The starting design was a 114-residue nanobody modelled against the helices of the Clp protease protein ClpS from Bacteroidota.

Target sequence: MTHYFSNILRDQESPKINPKELEQIDVLEEKEHQIILYNDDVNTFEHVIDCLVKICEHNYLQAEQCAYIVHHSGKCSVKTGSLDELVPKCNALLEEGLSAEVV

Starting design: QVQLVESGGGLVQAGGSLRLSCAASGSISGIFATGWYRQAPGKQRELVAAIFSSGGTLYADSVKGRFTLSRDNAKNTVYLQMNSLKPEDTAVYYCNVLANREYWGQGTQVTVSS

Predicted starting complex, target first:
């Protein structure tokens, strides 16, 4: 469990906000949560791509792009959504040996 | 030792076009991607575009619609067609091949004058 995850949850409590209403508010609107995938020296590109397709529901091109970005830039956002959706997916990525967190 | 050779850089006026080429001096097996990166003075190197072995592509938002990647497999060459060039595109452009190891070229200067 990461301390970063717990702090984000506490700061994000704003119930019943319609996503379309958030689009009409200025650029300081609250954000959805994200899964951030981090680079590692252990996993193959093929394994990372397969995980992104299976767990994060990427098509193959999305997964290729994300794996490439993670390799070169060190991290990439691979899924956005609610905590209820993202936490199980992040745990599945961790179970596959990847380095990920919800932010 | 395989080396990447970039060519096609130069001086061009804003609104103009250049085509960069990246060729390998030998065979590289297991290529996952070939990419173009750029670095302007005082800035960090950034991804411009990449083409995957699958044929898929990735473009930075700042170049979408203006830059196009293509590959000539017979020549083992990747091209970056750069159209509608802006002064902000001025940088050294580097070719990168990501395979079992990572290869970098020496870079080619692109200068876009106003």
């Amino acid at each position: 469990m990461t301390h970063y995850f717990s702090n984000i949850l506490r700061d994000q409590e704003s119930p019943k906000i319609n996503p379309k209403e958030l689009e009409q508010i200025d650029v300081l609107e609250e954000k959805e949560h994200q899964i951030i995938l981090y680079n590692d020296d252990v996993n193959t590109f093929e394994h990372v791509i397969d995980c992104l397709v299976k767990i994060c529901e990427h098509n193959y091109l999305q997964a290729e792009q994300c794996a490439y970005i993670v390799h070169h830039s060190g991290k990439c956002s691979v899924k956005t959504g609610s905590l209820d959706e993202l936490v199980p997916k992040c745990n599945a990525l961790l179970e596959e040996g990847l380095s990920a967190e919800v932010v | 030792q395989v080396q990447l050779v970039e060519s096609g850089g130069g001086l061009v006026q804003a609104g103009g076009s250049l085509r960069l080429s990246c060729a390998a001096s030998g065979s590289i097996s297991g290529i996952f991607a070939t990419g173009w990166y750029r670095q302007a003075p005082g800035k960090q190197r950034e991804l411009v575009a990449a083409i995957f072995s699958s044929g898929g592509t990735l473009y930075a938002d700042s170049v979408k619609g203006r830059f196009t990647l293509s590959r000539d497999n017979a020549k083992n060459t990747v091209y970056l067609q750069m159209n509608s060039l802006k002064p902000e595109d001025t940088a050294v452009y580097y070719c990168n091949v990501l395979a079992n190891r990572e290869y970098w070229g020496q870079g080619t200067q692109v200068t876009v004058s106003s």

Numbering is sequential along each chain and follows no antibody scheme. All structures and outcomes were computed, not measured in an assay.

The binder surrounded the target's Y68 with F32 and A33 of CDR1, A50 and F52 of CDR2, L98 of CDR3, and framework residues Y37 and L47. CDR2 also lay along the target's L61, E64, Q65 and I69, while the binder's Y37 and E102 hydrogen-bonded to the target's H72. This design was the first baseline.

With A to V at position 50, the binder was predicted to hold the target about as firmly as before. Both side chains rested against the target's Y68 from CDR2, and valine's extra bulk found no new partner. Alanine stayed.

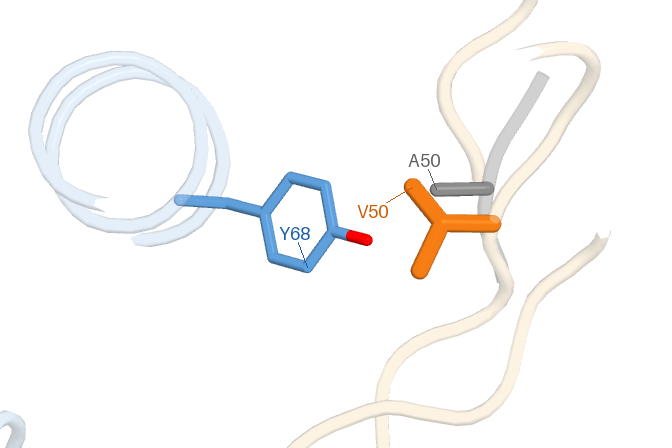
A to V at position 50 beside the target's Y68, with the old side chain gray, the new one orange and target residues blue. Only one of the repeated predictions is pictured each time, with dashes for its possible hydrogen bonds; the description keeps to bonds found in a majority of the models.

What S to R at position 54 produced was tighter predicted binding. The CDR2 serine had hydrogen-bonded to the target's E64, whereas arginine gave up that bond and lay against the target's Y60. Its longer reach, and perhaps its positive charge near an acidic surface, may have outweighed the loss. This variant became the baseline.

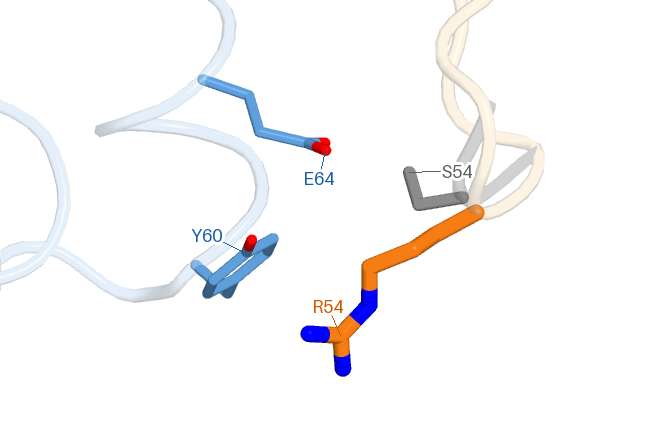
S to R at position 54, with the target's Y60 and E64.

Against the target, the variant with F to L at position 52, G to S at 56 and L to Q at 58 was computed to outperform the baseline. Within CDR2, leucine kept phenylalanine's contacts with the target's E64, Q65 and Y68 but lost L61. Where glycine had only grazed L61, serine hydrogen-bonded to Q65. Glutamine dropped the old contact with the target's I69, met Y68, and hydrogen-bonded to H72 and to both the side chain and backbone of Q65.

Nearby, the binder's S53 and the backbone of its R54 gained hydrogen bonds to the target's E64, and R54 reached L61. The richer polar network plausibly helped, though no single substitution could be credited. All three were carried forward.

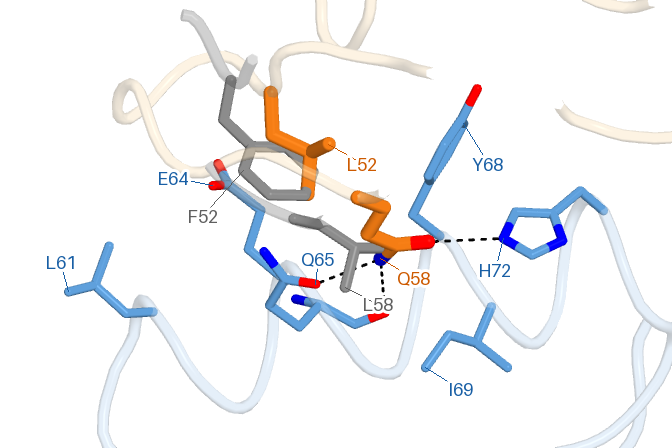
F to L at position 52 and L to Q at 58, with the target's L61, E64, Q65, Y68, I69 and H72.

The next variant combined A to I at position 33, T to M at 57 and E to L at 102, and the predicted verdict was strongly destabilizing for binding. The model could not place it reliably, so its contacts were unknown. In the baseline, the binder's A33 touched the target's Y68, the T57 backbone bonded to Q65, and E102 in CDR3 now bonded to H71. Crowding at Y68 or losing the histidine's polar partner could have been responsible. None was kept.

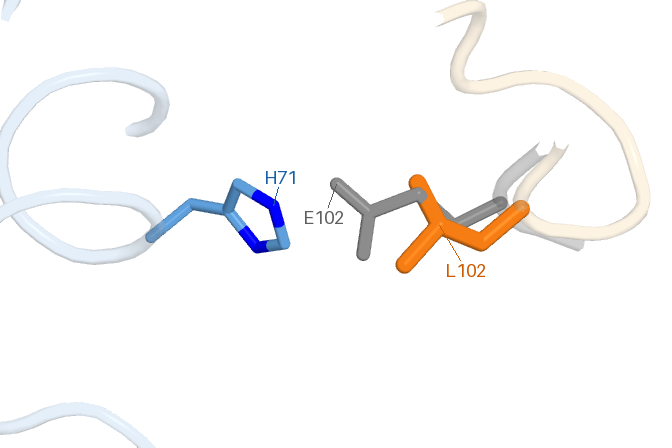
E to L at position 102, overlaid on the baseline pose beside the target's H71.

As far as predicted binding went, F to H at position 32, R to L at 54 and L to F at 98 were together beneficial. The CDR1 histidine retained only the target's F45, giving up I49, E64 and Y68. Leucine at 54 preserved the contacts with the target's Y60, L61 and E64 and the backbone bond to E64, but lost the salt bridge arginine had by then formed with it. Phenylalanine in CDR3 met the same target residues as leucine had, F45, Y68 and H71.

A ring may have fitted that aromatic cluster better, but the contacts, mostly losses, did not explain the gain. The trio entered the baseline.

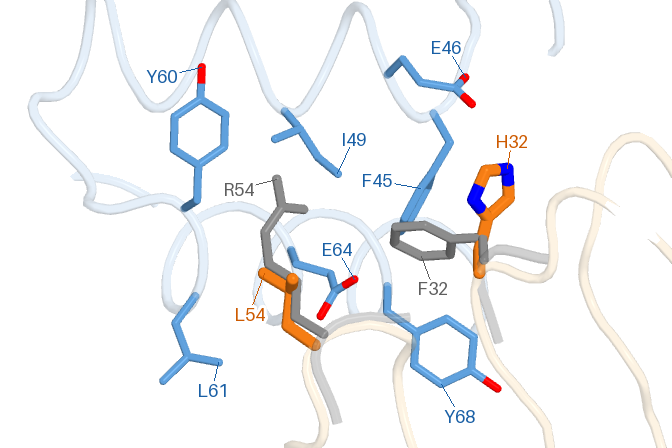
R to L at position 54 and F to H at 32, with target residues including F45, I49, Y60, L61, E64 and Y68.

Changing F to M at position 98 seemed to hurt predicted binding. Methionine still touched the target's F45 and H71 but not Y68. The binder's L54 also lost hold of the target's E64, while its H32 gained hydrogen bonds to E46 and E64. Those bonds apparently could not make up for a rigid ring spanning the aromatic cluster, and phenylalanine stayed.

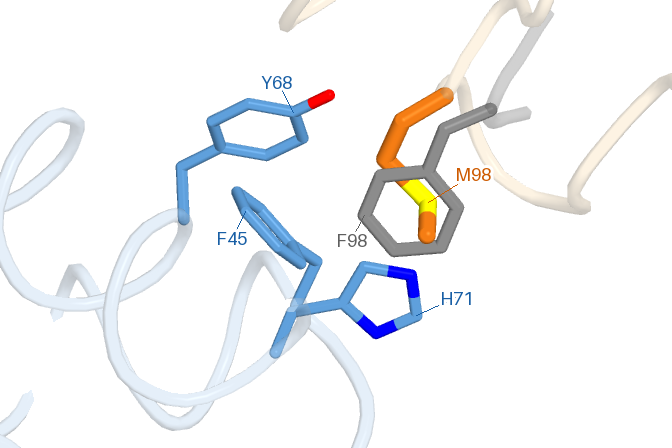
F to M at position 98, with the target's F45, Y68 and H71.

With H to L at position 32, F to Y at 98 and E to L at 102, the binder was expected to hold the target far less firmly. No dependable arrangement emerged. The substitutions altered the residue touching the target's F45, added a hydroxyl at the aromatic cluster and removed the hydrogen bond partner of its H71. Their effects could not be separated, and the baseline stood.

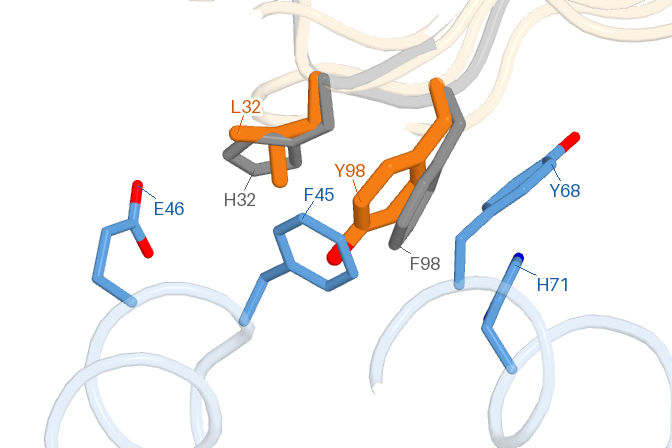
F to Y at position 98 and H to L at 32, overlaid on the baseline pose with the target's F45, E46, Y68 and H71.

What L to R at position 52, L to Y at 54 and E to T at 102 produced was much weaker predicted binding. The binder's position was again uncertain. Arginine put a charge where leucine had nestled among the target's E64, Q65 and Y68, tyrosine added bulk by Y60 and L61, and threonine was perhaps too short to reach H71. All three were discarded.

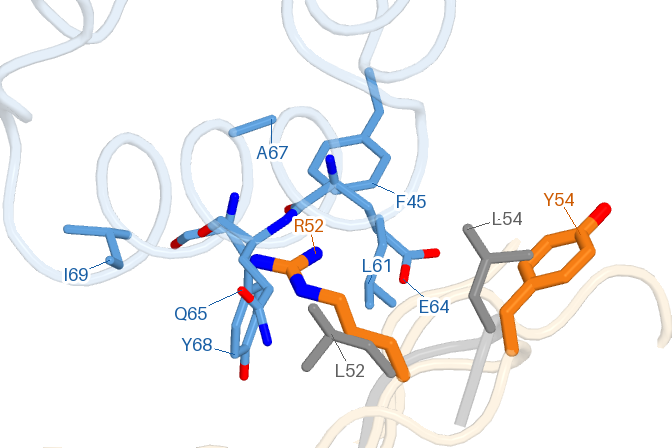
L to Y at position 54 and L to R at 52, overlaid on the baseline pose with target residues including L61, E64, Q65 and Y68.

The variant with S to K at position 53 and L to R at 54 performed better than the baseline in the prediction. Lysine lost serine's side-chain bond to the target's E64 but kept the backbone one and formed a salt bridge with E46. Arginine retained leucine's contacts with the target's Y60, L61 and E64 while adding salt bridges to E46 and E64. Matching an acidic patch with positive charge, without sacrificing packing, was the likely benefit. Both were carried forward.

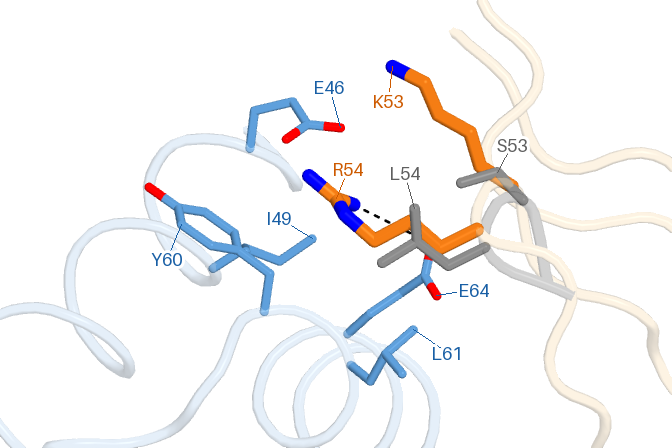
L to R at position 54 and S to K at 53, with the target's E46, I49, Y60, L61 and E64.

For Q to Y at position 58, F to I at 98 and E to T at 102, the computed verdict was severely destabilizing. The model settled on no trustworthy complex. Gone were the amide that bonded to the target's Q65 and H72, the ring against its aromatic cluster and the carboxylate facing its H71. Any of these losses might have mattered, and the baseline was retained.

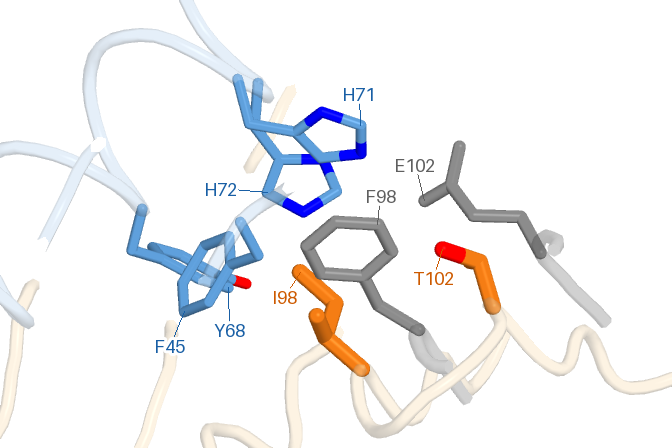
F to I at position 98 and E to T at 102, with the target's F45, Y68, H71 and H72.

Taken together, L to F at position 52, K to E at 53 and R to H at 54 were predicted to be highly detrimental. The binding geometry remained unresolved. Phenylalanine had been accommodated in the starting design, so suspicion fell more on the charges: glutamate would be repelled by the target's E46, and the shorter, mostly neutral histidine could hardly replace arginine's salt bridges. The set was dropped.

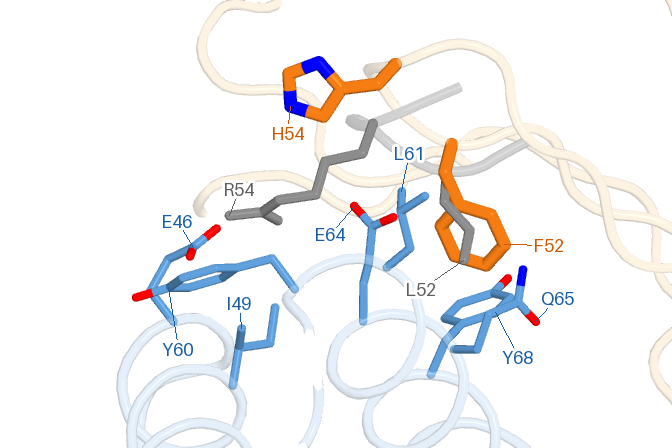
R to H at position 54 and L to F at 52, overlaid on the baseline pose with target residues including E46, Y60, E64, Q65 and Y68.

Changing L to Y at position 52 seemed to hurt greatly in the prediction. This substitution alone left the binder without a credible placement. Since phenylalanine had once fitted against the target's E64, Q65 and Y68, either the hydroxyl was unwelcome or the remodelled CDR2 no longer had room for a ring. Leucine stayed.

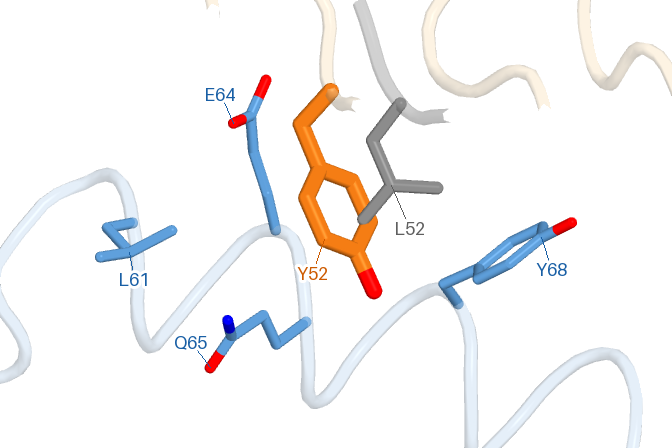
L to Y at position 52, with the target's L61, E64, Q65 and Y68.

With R to I at position 54, the modelled binder held the target much less firmly. Isoleucine still touched the target's Y60 and L61, but lost both the salt bridges and the backbone bond to E64. The binder's K53 also let go of E46 and E64, and its S56 of Q65. Because leucine had been tolerated here earlier, isoleucine's branching near the backbone may have disturbed the loop, compounding the loss of charge. Arginine was kept.

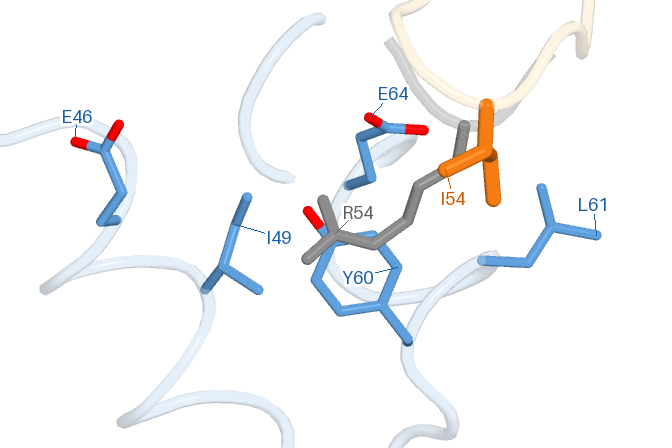
R to I at position 54, with the target's E46, I49, Y60, L61 and E64.

What H to M at position 32 and R to K at 54 produced was far weaker computed binding. Methionine touched the target's F45 as histidine had. Lysine lay against the target's Y60, L61 and E64 but made none of arginine's salt bridges or its backbone bond, and the binder's K53 lost E46. Arginine's broad guanidinium group may have mattered beyond its charge, although methionine's share was unknown. Neither was adopted.

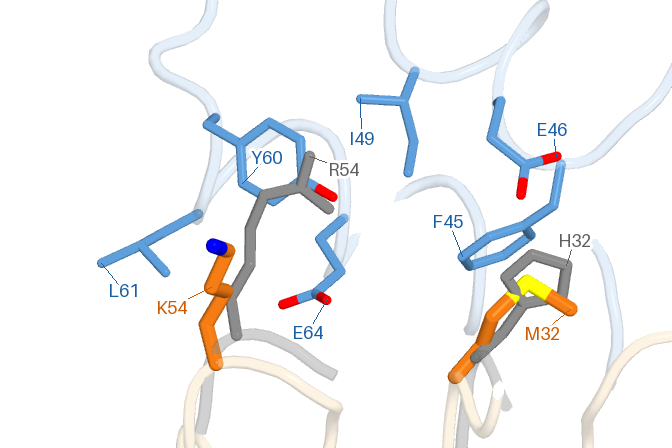
R to K at position 54 and H to M at 32, with the target's F45, E46, I49, Y60, L61 and E64.

The variant with K to P at position 53 and T to S at 57 was predicted to perform far worse than the baseline. Proline, lacking both a charge and a backbone NH, traded the bonds to the target's E46 and E64 for packing against F45 and E64. Serine merely brushed the target's Q65, where threonine's backbone had bonded.

The binder's H32 lost the target's F45 and its R54 lost E46, while its I31, A33 and N100 picked up the target's E46, F45 and T44, respectively. This suggested a shifted interface with poorer polar anchoring, and the baseline stood.

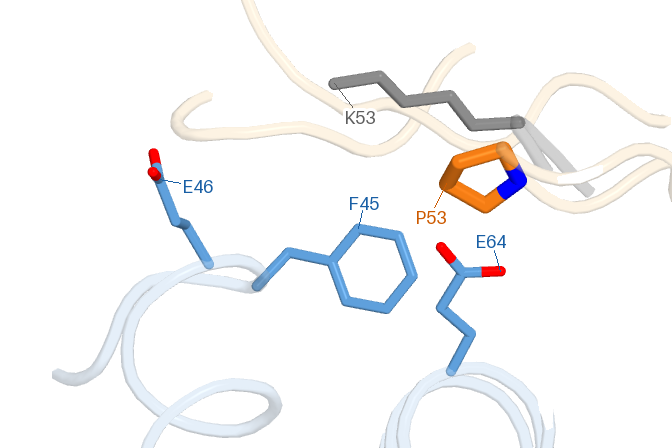
K to P at position 53, with the target's F45, E46 and E64.

For Q to I at position 58, the predicted verdict was strongly destabilizing. Isoleucine touched only the target's Y68 and could not reproduce glutamine's hydrogen bonds to Q65 and H72. The site appeared to favor a polar amide, consistent with the earlier gain when glutamine replaced leucine alongside other substitutions. Glutamine stayed.

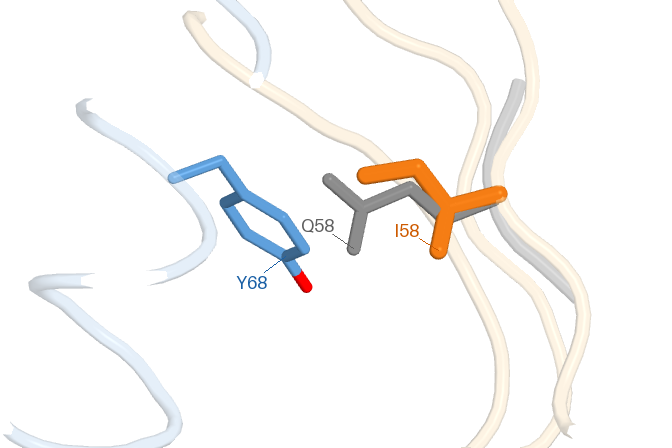
Q to I at position 58 beside the target's Y68, with the baseline binder overlaid on the variant's pose.

The best design overall was the baseline established by S to K at position 53 and L to R at 54. It differed from the start at H32, L52, K53, R54, S56, Q58 and F98, and was predicted to bind far better, with a confidently modelled interface.

Final design: QVQLVESGGGLVQAGGSLRLSCAASGSISGIHATGWYRQAPGKQRELVAAILKRGSTQYADSVKGRFTLSRDNAKNTVYLQMNSLKPEDTAVYYCNVFANREYWGQGTQVTVSS

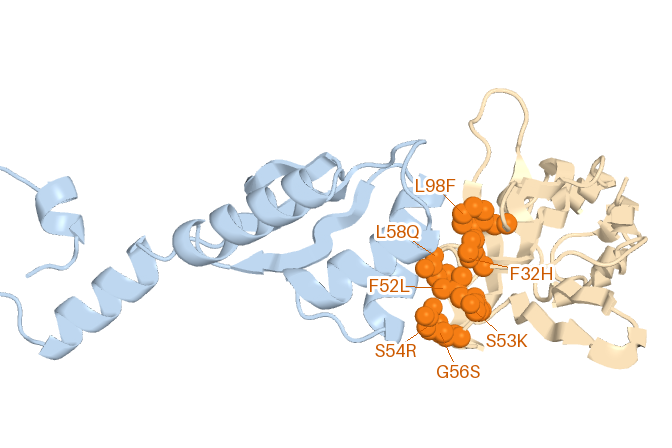
The whole final complex, with the target pale blue, the binder pale orange and side chains that differ from the start as orange spheres.

The predictions favored a binder that covered the target's aromatic cluster and flanked it with well-matched polar groups. The target's F45, Y68 and H71 suited phenylalanine at binder position 98, with leucine at 52 also meeting Y68. Its acidic E46 and E64 favored lysine at 53 and arginine at 54, which also lay along Y60 and L61. Its Q65 suited hydrogen bonding from serine at 56, the backbone at 57 and especially glutamine at 58, which reached H72 as well.

The clearest things to avoid, each tested alone, were tyrosine at 52, isoleucine at 54 or 58 and, less severely, methionine at 98. Evidence against glutamate or proline at 53 came only from combinations. Glutamate at 102, facing the target's H71, also looked worth keeping: every variant replacing it was predicted to bind far worse, though it was never changed alone.